# Tuning a nanobody against a tetratricopeptide repeat protein

The target is a tetratricopeptide repeat protein, possibly a single domain of it, from an unclassified Candidatus Omnitrophota bacterium. The binder is a 125-residue nanobody. All structures and changes in binding described here come from computation, not experiment.

Target sequence: MTREETRDFEILFFERLVKENPNYIDALILLAEVYTKNGLYEKGLQIDKRLAKLKTEDPIVHYNLACSFALVGEKDEAIVALKKAIEFGYTDFEHLKQDQDFKALRDDPRFQSLLLGKLRKSPRRN

Starting nanobody: DVQLVESGGGLVNPGGSLRLSCAASGRTSNNSIMGWFRQAPGKEREFVVAILLINNRNDAVSLEGRFTISRDNAKNTVYLQINSLRPEDTAVYYCASKAFSISGFRPVRFTADYWGQGTLVTVSS

The predicted pose of the binder on its target:
Amino acid sequence: MTREETRDFEILFFERLVKENPNYIDALILLAEVYTKNGLYEKGLQIDKRLAKLKTEDPIVHYNLACSFALVGEKDEAIVALKKAIEFGYTDFEHLKQDQDFKALRDDPRFQSLLLGKLRKSPRRN
Amino acid sequence: DVQLVESGGGLVNPGGSLRLSCAASGRTSNNSIMGWFRQAPGKEREFVVAILLINNRNDAVSLEGRFTISRDNAKNTVYLQINSLRPEDTAVYYCASKAFSISGFRPVRFTADYWGQGTLVTVSS
């Protein structure tokens, strides 16, 4: 089986599963990943927005939403989502520093400030 | 690694039914997609049906009403029920599996695809 045939299968399967089960969190997470790894960033973003409405205080969901905003070039929204992820308990700043999804934000002062953790207002980390 | 072994193929009349089995062994996962593909003579391999396993929860999705998929987690076995068989269903049927992690950040890790050897279904009258 070619890589192209495998991609079509994954998209077909998860799209149908989510259509039949629109609030199934695990299926939504997998569909967003399948879209994103195949370069379908706008579709991935729409799924991550749905996840954020369903899991309003999940730091991982907000982190992944920030990734999707960054991938479509929505820098302001990416920063807002990343701040929410930190507010709700995201603490792996080494992962954040290395994540290529934020490549377009590396020179953004707001992103650099979050990496430095200069303000101890995040709920997590003294 | 995972090993997949299909069984249950054979000769059937049009309109009949057949149940295929795919037994999984080796390093199996609580998070996987298992599915069935088929390849008719002279054609490319095509998707038939799949089932998503998340821990102890099974979520089966049949893409056509004639194909029903189910899983026996205790035996690590997936079943394909084919109803209302047609000559166009004649093919070698392959079981496939792919595992993943769902607990973390993107990217989600997927394993390589694992494939069985295939089982032949022949529909004639």
């Amino acid at each position: 089986m070619t890589r192209e045939e495998t991609r079509d299968f994954e998209i077909l399967f998860f799209e149908r599963l989510v259509k039949e089960n629109p609030n199934y969190i695990d299926a939504l997470i997998l569909l967003a990943e399948v879209y994103t790894k195949n370069g379908l960033y706008e579709k991935g973003l729409q799924i991550d927005k749905r996840l954020a409405k369903l899991k309003t205080e999940d730091p991982i969901v907000h982190y992944n939403l920030a990734c999707s905003f960054a991938l479509v070039g929505e820098k302001d929204e990416a920063i807002v989502a990343l701040k929410k992820a930190i507010e709700f308990g995201y603490t792996d700043f080494e992962h954040l520093k290395q994540d290529q999804d934020f490549k377009a934000l590396r020179d953004d002062p707001r992103f650099q400030s979050l990496l430095l953790g200069k303000l101890r207002k995040s709920p997590r980390r003294n | 690694d995972v090993q997949l072994v299909e069984s249950g193929g054979g000769l059937v009349n049009p309109g009949g039914s057949l149940r295929l089995s795919c037994a999984a062994s080796g390093r199996t996962s609580n998070n996987s997609i298992m599915g069935w593909f088929r390849q008719a003579p002279g054609k490319e391999r095509e998707f038939v049906v799949a089932i998503l396993l998340i821990n102890n929860r099974n979520d089966a999705v049949s893409l056509e009403g004639r194909f029903t998929i189910s899983r026996d987690n205790a035996k690590n076995t997936v079943y394909l029920q084919i109803n209302s068989l047609r000559p166009e269903d004649t093919a070698v049927y392959y079981c496939a599996s792919k595992a993943f992690s769902i607990s973390g950040f993107r990217p989600v890790r997927f394993t390589a695809d694992y494939w069985g050897q295939g089982t032949l279904v022949t529909v004639s009258s």

Residues are numbered sequentially along each chain, not by an antibody scheme.

The starting design lies across a mostly helical surface. Its framework and CDR2 residues F37, F47, A50, L52 and V61 cover a hydrophobic patch around target F9, L12, F13 and F14. In CDR3, F100 and I102 rest on target L30, and F105 reaches target I60, Y63, Y90 and H95. Binder K98 and R106 form salt bridges with target E10 and D48, respectively.

Each candidate is built on the baseline, the best design so far, and compared with it.

## F110→W

F110, in CDR3, only grazes target E10, L30, E33, V34 and K37. Replacing it with tryptophan is predicted to improve binding, and this candidate becomes the baseline.

W110 settles against target F14, L30 and E33 and hydrogen-bonds to E33, while binder R106 and V108 gain contacts too. The larger ring probably fills space that phenylalanine leaves open.

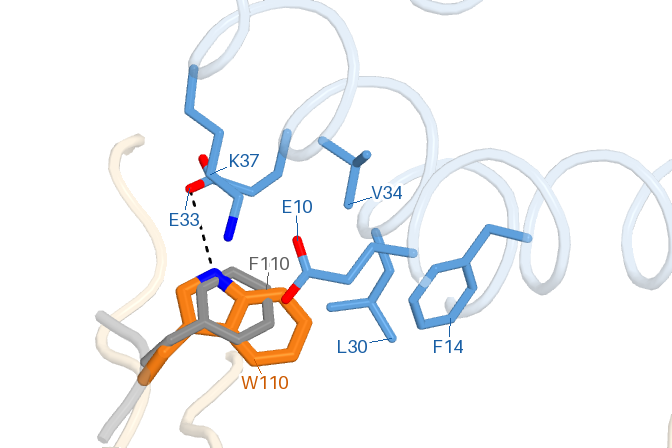
F110→W among target E10, F14, L30, E33, V34 and K37, with the old side chain gray, the new one orange and target residues blue. Each close-up shows one of several predicted models, with close polar atoms joined by dashes; some don't hold up in repeat predictions, and the text doesn't count them.

## A50→G + R57→D + G104→R

In CDR2, A50 touches target F9 and F13, and R57 lies against target Y24. G104, in CDR3, skims target I60 and N64. The combination ranks worse and is dropped.

G50 keeps only a faint touch on F13, D57 leaves Y24, and R104 adds nothing firm. Binder W110 also loses target E33. Thinner packing is a plausible cause, though no single mutation can be blamed.

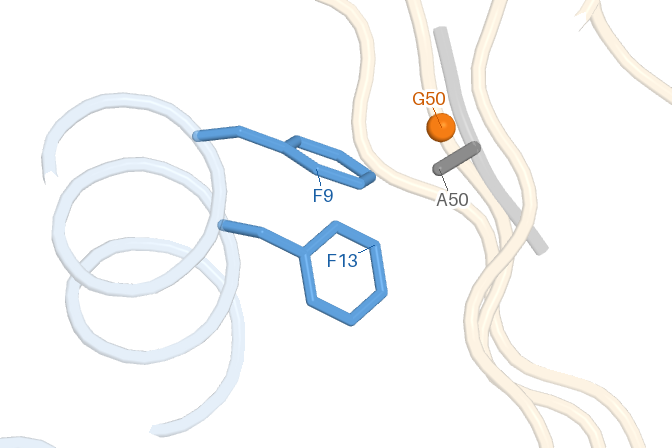
A50→G beside target F9 and F13.

## L52→R + V108→N + W110→Y

L52, in CDR2, covers target F13 and F14. In CDR3, V108 and W110 both contact target L30 and E33, and W110 also reaches F14. This candidate ranks far worse.

It cannot be placed reliably on the target, so its contacts are unknown. All three mutations bring more polar groups to a largely hydrophobic surface, where burying them is probably costly.

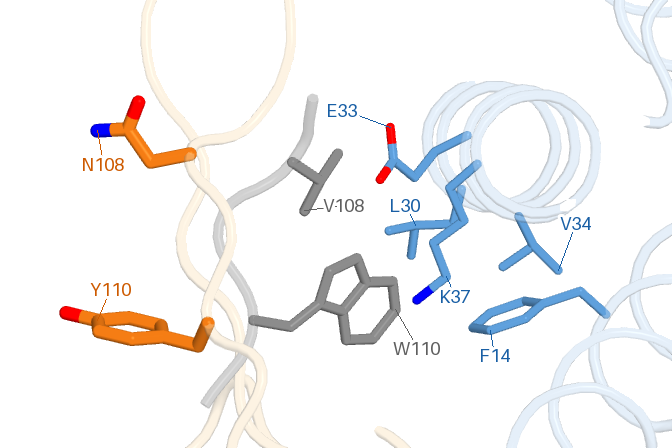
W110→Y and V108→N near target F14, L30, E33, V34 and K37, with the variant laid onto the earlier design's pose.

## I102→F + F105→Y + A112→P

Within CDR3, I102 lies on target D26, I29 and L30, F105 meets target I60, Y63, Y90 and H95, and A112 has no lasting partner. Together these mutations are expected to help, and all three enter the baseline.

F102 keeps the same neighbors, Y105 holds only I60 and Y90, and P112 stays off the target. The contacts do not explain the gain. A broader side chain at 102 or a loop stiffened by proline might contribute.

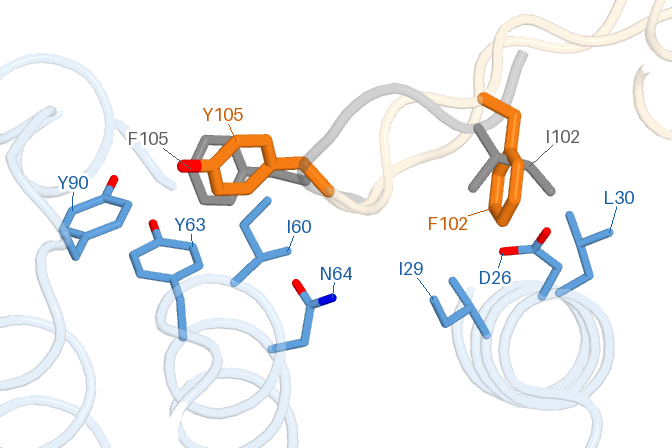
F105→Y and I102→F with target D26, I29, L30, I60, Y63, N64 and Y90.

## G104→P

In the new baseline, G104 makes a backbone hydrogen bond to target N64. Proline here is predicted to impair binding, so glycine stays.

P104 keeps that bond and touches target I60, and binder Y105 gains partners. However, binder R106, D113 and W115 lose links to target A32, T6 and M1, respectively. In this sequence, the rigid residue may trade local gains for a poorer fit elsewhere.

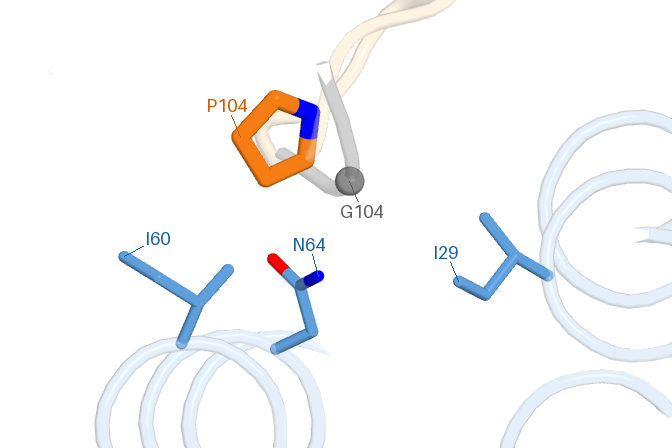
G104→P beside target I29, I60 and N64.

## N56→G

N56, in CDR2, makes no persistent contact with the target. The glycine candidate ranks worse.

G56 is equally detached, and binder K98 and W110 actually gain contacts, so the interface offers no explanation. Glycine may make the loop more flexible and costlier to order.

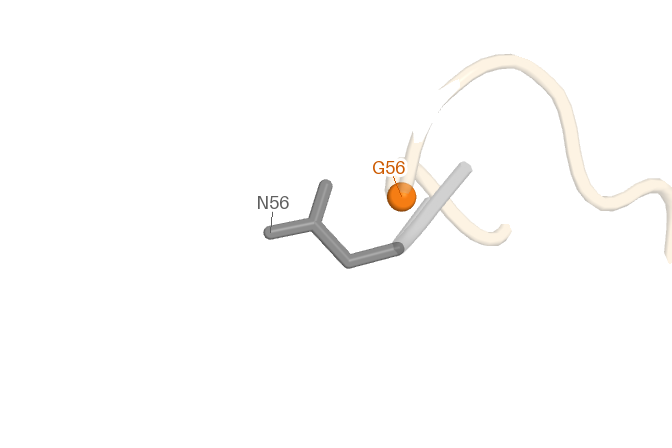
N56→G, with no target residue close enough to be drawn.

## N56→G + K98→R + G104→P

N56 is off the interface, and G104 bonds to target N64. K98, in CDR3, pairs with target E10 while sitting near the like charge of target K37. The set is expected to hurt.

R98 keeps both the salt bridge and the unfavorable neighbor. P104 lacks the N64 bond, and binder R106 and D113 each lose a hydrogen bond. Since the other two mutations each rank worse alone, arginine's own effect is unclear.

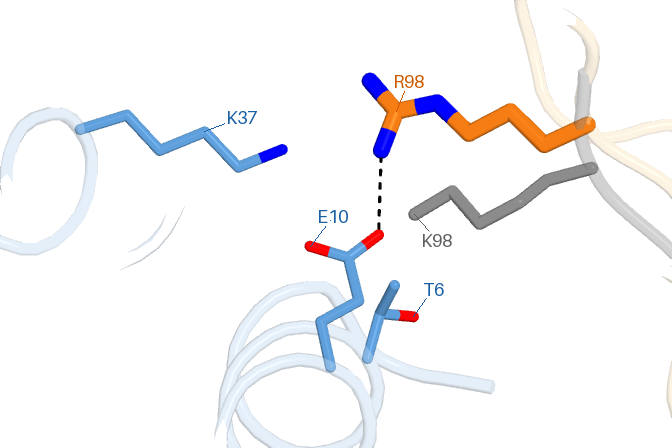
K98→R with target T6, E10 and K37.

## I33→L + G104→L + V108→N

I33, in CDR1, touches target F9, and G104 bonds to target N64. V108 rests on target L30 and E33, with a backbone hydrogen bond to E33. These changes are predicted to impair binding.

L33 adds target F13, and L104 exchanges its bond for contact with target I60. N108 gives up valine's contacts, and binder W110 comes away from target F14 and L30. Loosening this hydrophobic cluster probably outweighs the additions.

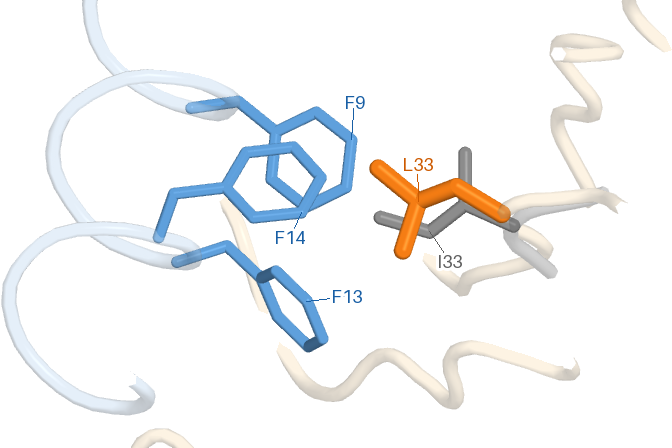
I33→L beside target F9, F13 and F14.

## D59→F + Y105→A + R106→L

D59, in CDR2, touches target L17 and hydrogen-bonds to Y24, while Y105 lies on target I60 and Y90. R106 bridges to target D48 and hydrogen-bonds to T36 and the backbones of A32 and N64. The candidate ranks far worse.

F59 spreads over target L17, N21 and Y24, but A105 hardly reaches anything, and L106 meets only target H95. Leucine cannot supply arginine's charge or side-chain hydrogen bonds, so losing that network is a likely contributor.

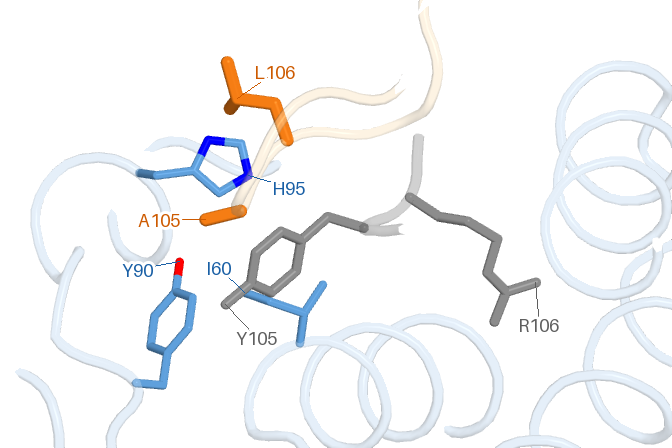
R106→L and Y105→A with target I60, Y90 and H95, the old binder laid onto the new pose.

## Y105→N + P107→G + W110→F

Y105 contacts target I60 and Y90, P107 brushes target E33, and W110 sits on target F14 and L30. Changing these three CDR3 residues is expected to hurt badly.

N105 hydrogen-bonds to target D92 but abandons tyrosine's partners, and G107 only skims target N64. F110 keeps L30 and picks up target V34 but misses F14, while binder R106 slips from target A32 and E33. Less aromatic surface and a looser loop may both matter.

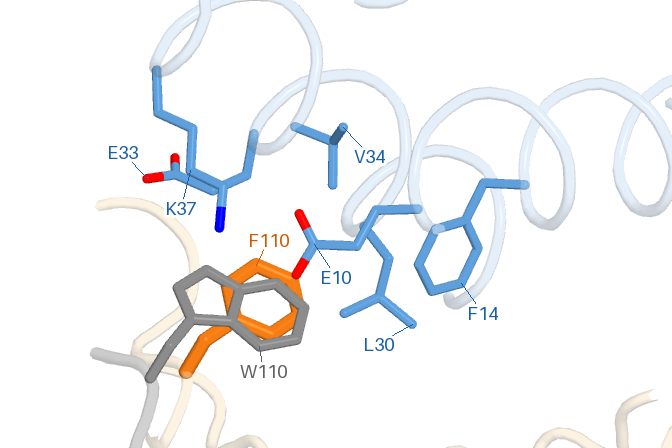
W110→F among target E10, F14, L30, E33, V34 and K37.

## I33→Y + D59→E + F100→Y

I33 touches target F9, D59 engages target L17 and Y24, and F100, in CDR3, rests on target L30. The prediction is that these mutations severely impair binding.

No dependable binding arrangement emerges. Each replacement is larger, and the tyrosines bring hydroxyls toward hydrophobic residues, so crowding or unpaired polar groups are possible causes.

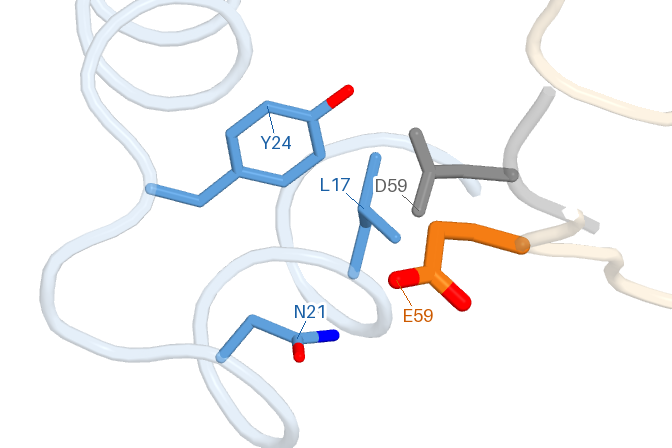
D59→E near target L17, N21 and Y24.

## W110→F

W110 spans target F14 and L30, and this candidate restores the original phenylalanine with no other change. It ranks worse.

F110 shifts toward target V34 and K37, leaving both former partners, and binder R106 loses its bond to target A32. The baseline's W110 no longer hydrogen-bonds to target E33, so tryptophan's advantage probably lies mainly in its hydrophobic reach.

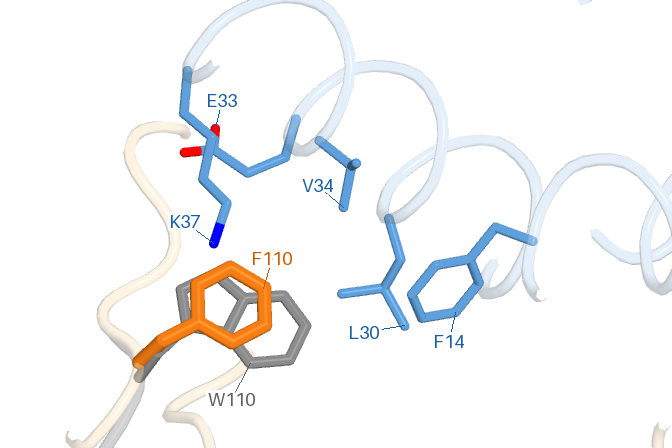
W110→F with target F14, L30, E33, V34 and K37.

## I54→Q + F100→L + Y105→W

I54, in CDR2, lightly touches target Y24, D26 and L30. F100 contacts target L30, and Y105 contacts target I60 and Y90. This trio ranks far worse.

The nanobody shifts on the target. Q54 remains peripheral, L100 moves to target F14, and W105 adds target Y63. Meanwhile binder F47, L52 and F102 lose target F9, F14 and I29, respectively. The new shapes apparently unsettle packing across the interface.

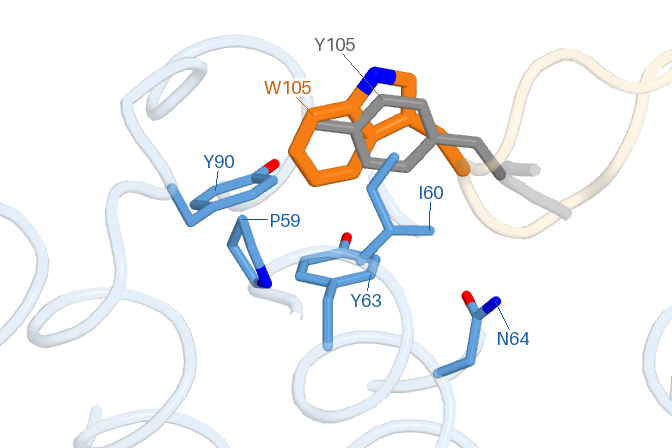
Y105→W beside target P59, I60, Y63, N64 and Y90.

## W110→R

Here arginine alone replaces the ring lying on target F14 and L30. The mutation is predicted to impair binding greatly.

R110 finds no stable partner despite the acidic target residues nearby, and binder K98 loses its salt bridge to target E10. A flexible, charged side chain seems a poor substitute for broad hydrophobic cover.

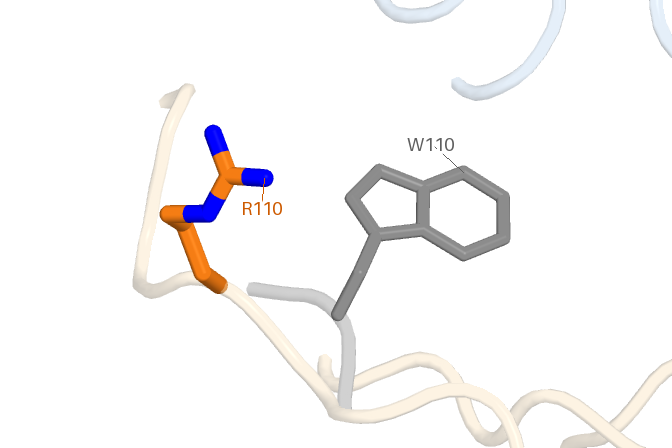
W110→R, with the old binder laid onto the new pose and no target residue close enough to be drawn.

## G104→L

G104, whose backbone bonds to target N64, now becomes leucine on its own. This is expected to hurt.

L104 touches target I60 but forfeits the bond. Binder Y105 gains hydrogen bonds to target Y90 and D92, yet binder D59, V61 and R106 lose links to target L17, F13 and A32, respectively. The added bulk may nudge the nanobody out of its fit.

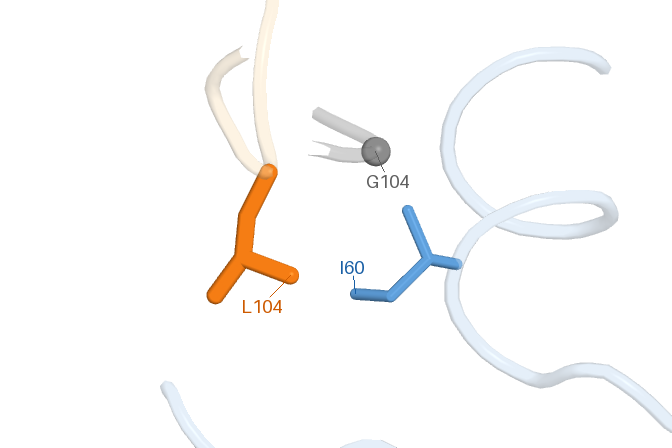
G104→L beside target I60, with the old binder laid onto the new pose.

## I54→K + F100→V + R106→S

I54 grazes the area around target D26, F100 covers target L30, and R106 holds the polar network around target D48. The resulting candidate ranks far worse.

Its position on the target is too uncertain to read contacts from. Serine is too short and uncharged to replace arginine, and valine offers less surface than phenylalanine, so two supports may be lost at once.

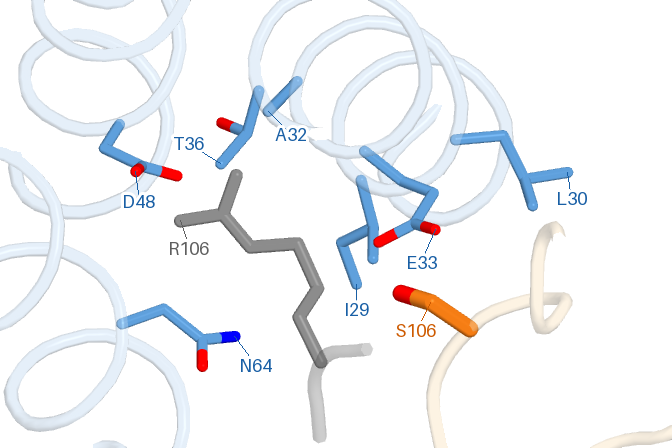
R106→S with target I29, L30, A32, E33, T36, D48 and N64, the variant laid onto the earlier design's pose.

## F102→Y

F102 lies against target D26, I29 and L30. Adding a hydroxyl to its ring is predicted to impair binding.

Y102 keeps all those neighbors and hydrogen-bonds to D26, although binder V108 loses target L30. The contacts give no clear reason. The new bond may not repay the cost of stripping water from the hydroxyl and carboxylate.

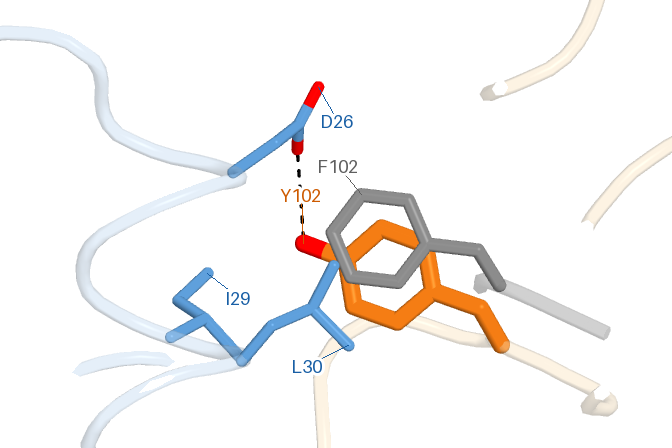
F102→Y with target D26, I29 and L30.

## L53→S + S101→T + G104→P

Neither L53 in CDR2 nor S101 in CDR3 holds onto the target, while G104 bonds to target N64. The combination ranks better and becomes the baseline.

S53 and T101 stay off the target, and P104 only skims target I60 and N64. Binder L52 gains target L17, and Y105 gains target Y63 and a hydrogen bond to Y90, though D113 loses its bond to target T6. Because proline alone ranks worse, the gain appears to need one or both accompanying mutations, perhaps through loop shape.

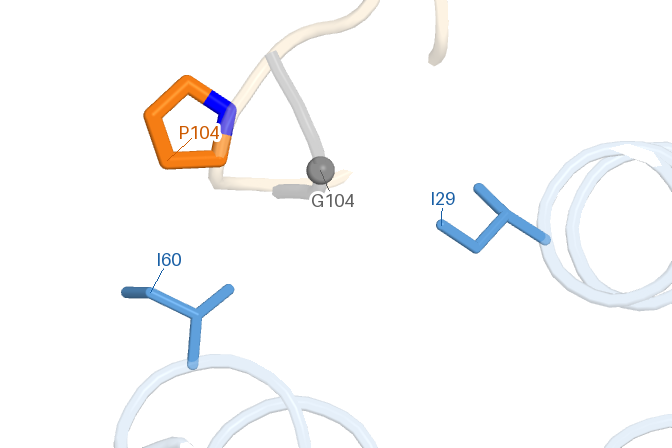
G104→P beside target I29 and I60.

## The resulting design

The best design overall carries L53→S + S101→T + I102→F + G104→P + F105→Y + W110 in place of F110, along with A112→P. It ranks far better than the start, and its interface is predicted with confidence.

Final nanobody: DVQLVESGGGLVNPGGSLRLSCAASGRTSNNSIMGWFRQAPGKEREFVVAILSINNRNDAVSLEGRFTISRDNAKNTVYLQINSLRPEDTAVYYCASKAFTFSPYRPVRWTPDYWGQGTLVTVSS

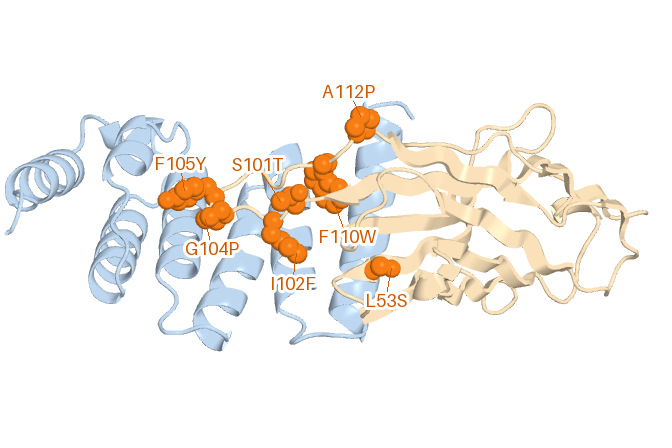
The whole final complex, with the target pale blue, the binder pale orange and side chains that differ from the start as orange spheres.

## What this target wants from a binder

The predictions favor continuous hydrophobic cover from target F9 and F13 through F14 to L30. Binder I33, F37, F47, A50, L52 and V61 cover the first part, and F100, F102, V108 and W110 the rest. The clearest single preference is tryptophan at binder position 110, over phenylalanine and especially arginine. At 102, phenylalanine is favored over tyrosine.

Around that core, the favored designs keep K98 paired with target E10, R106 paired with target D48, and an aromatic residue at 105 against target I60 and Y90. Candidates replacing R106 rank far worse, though always with other mutations present.

The predictions argue against putting polar or charged groups into the core, shrinking its side chains, or introducing glycine at 56 or leucine at 104. Proline at 104 is favored only alongside S53 and T101. An extra contact or hydrogen bond is not enough on its own, and the favored changes are those that keep the central packing intact.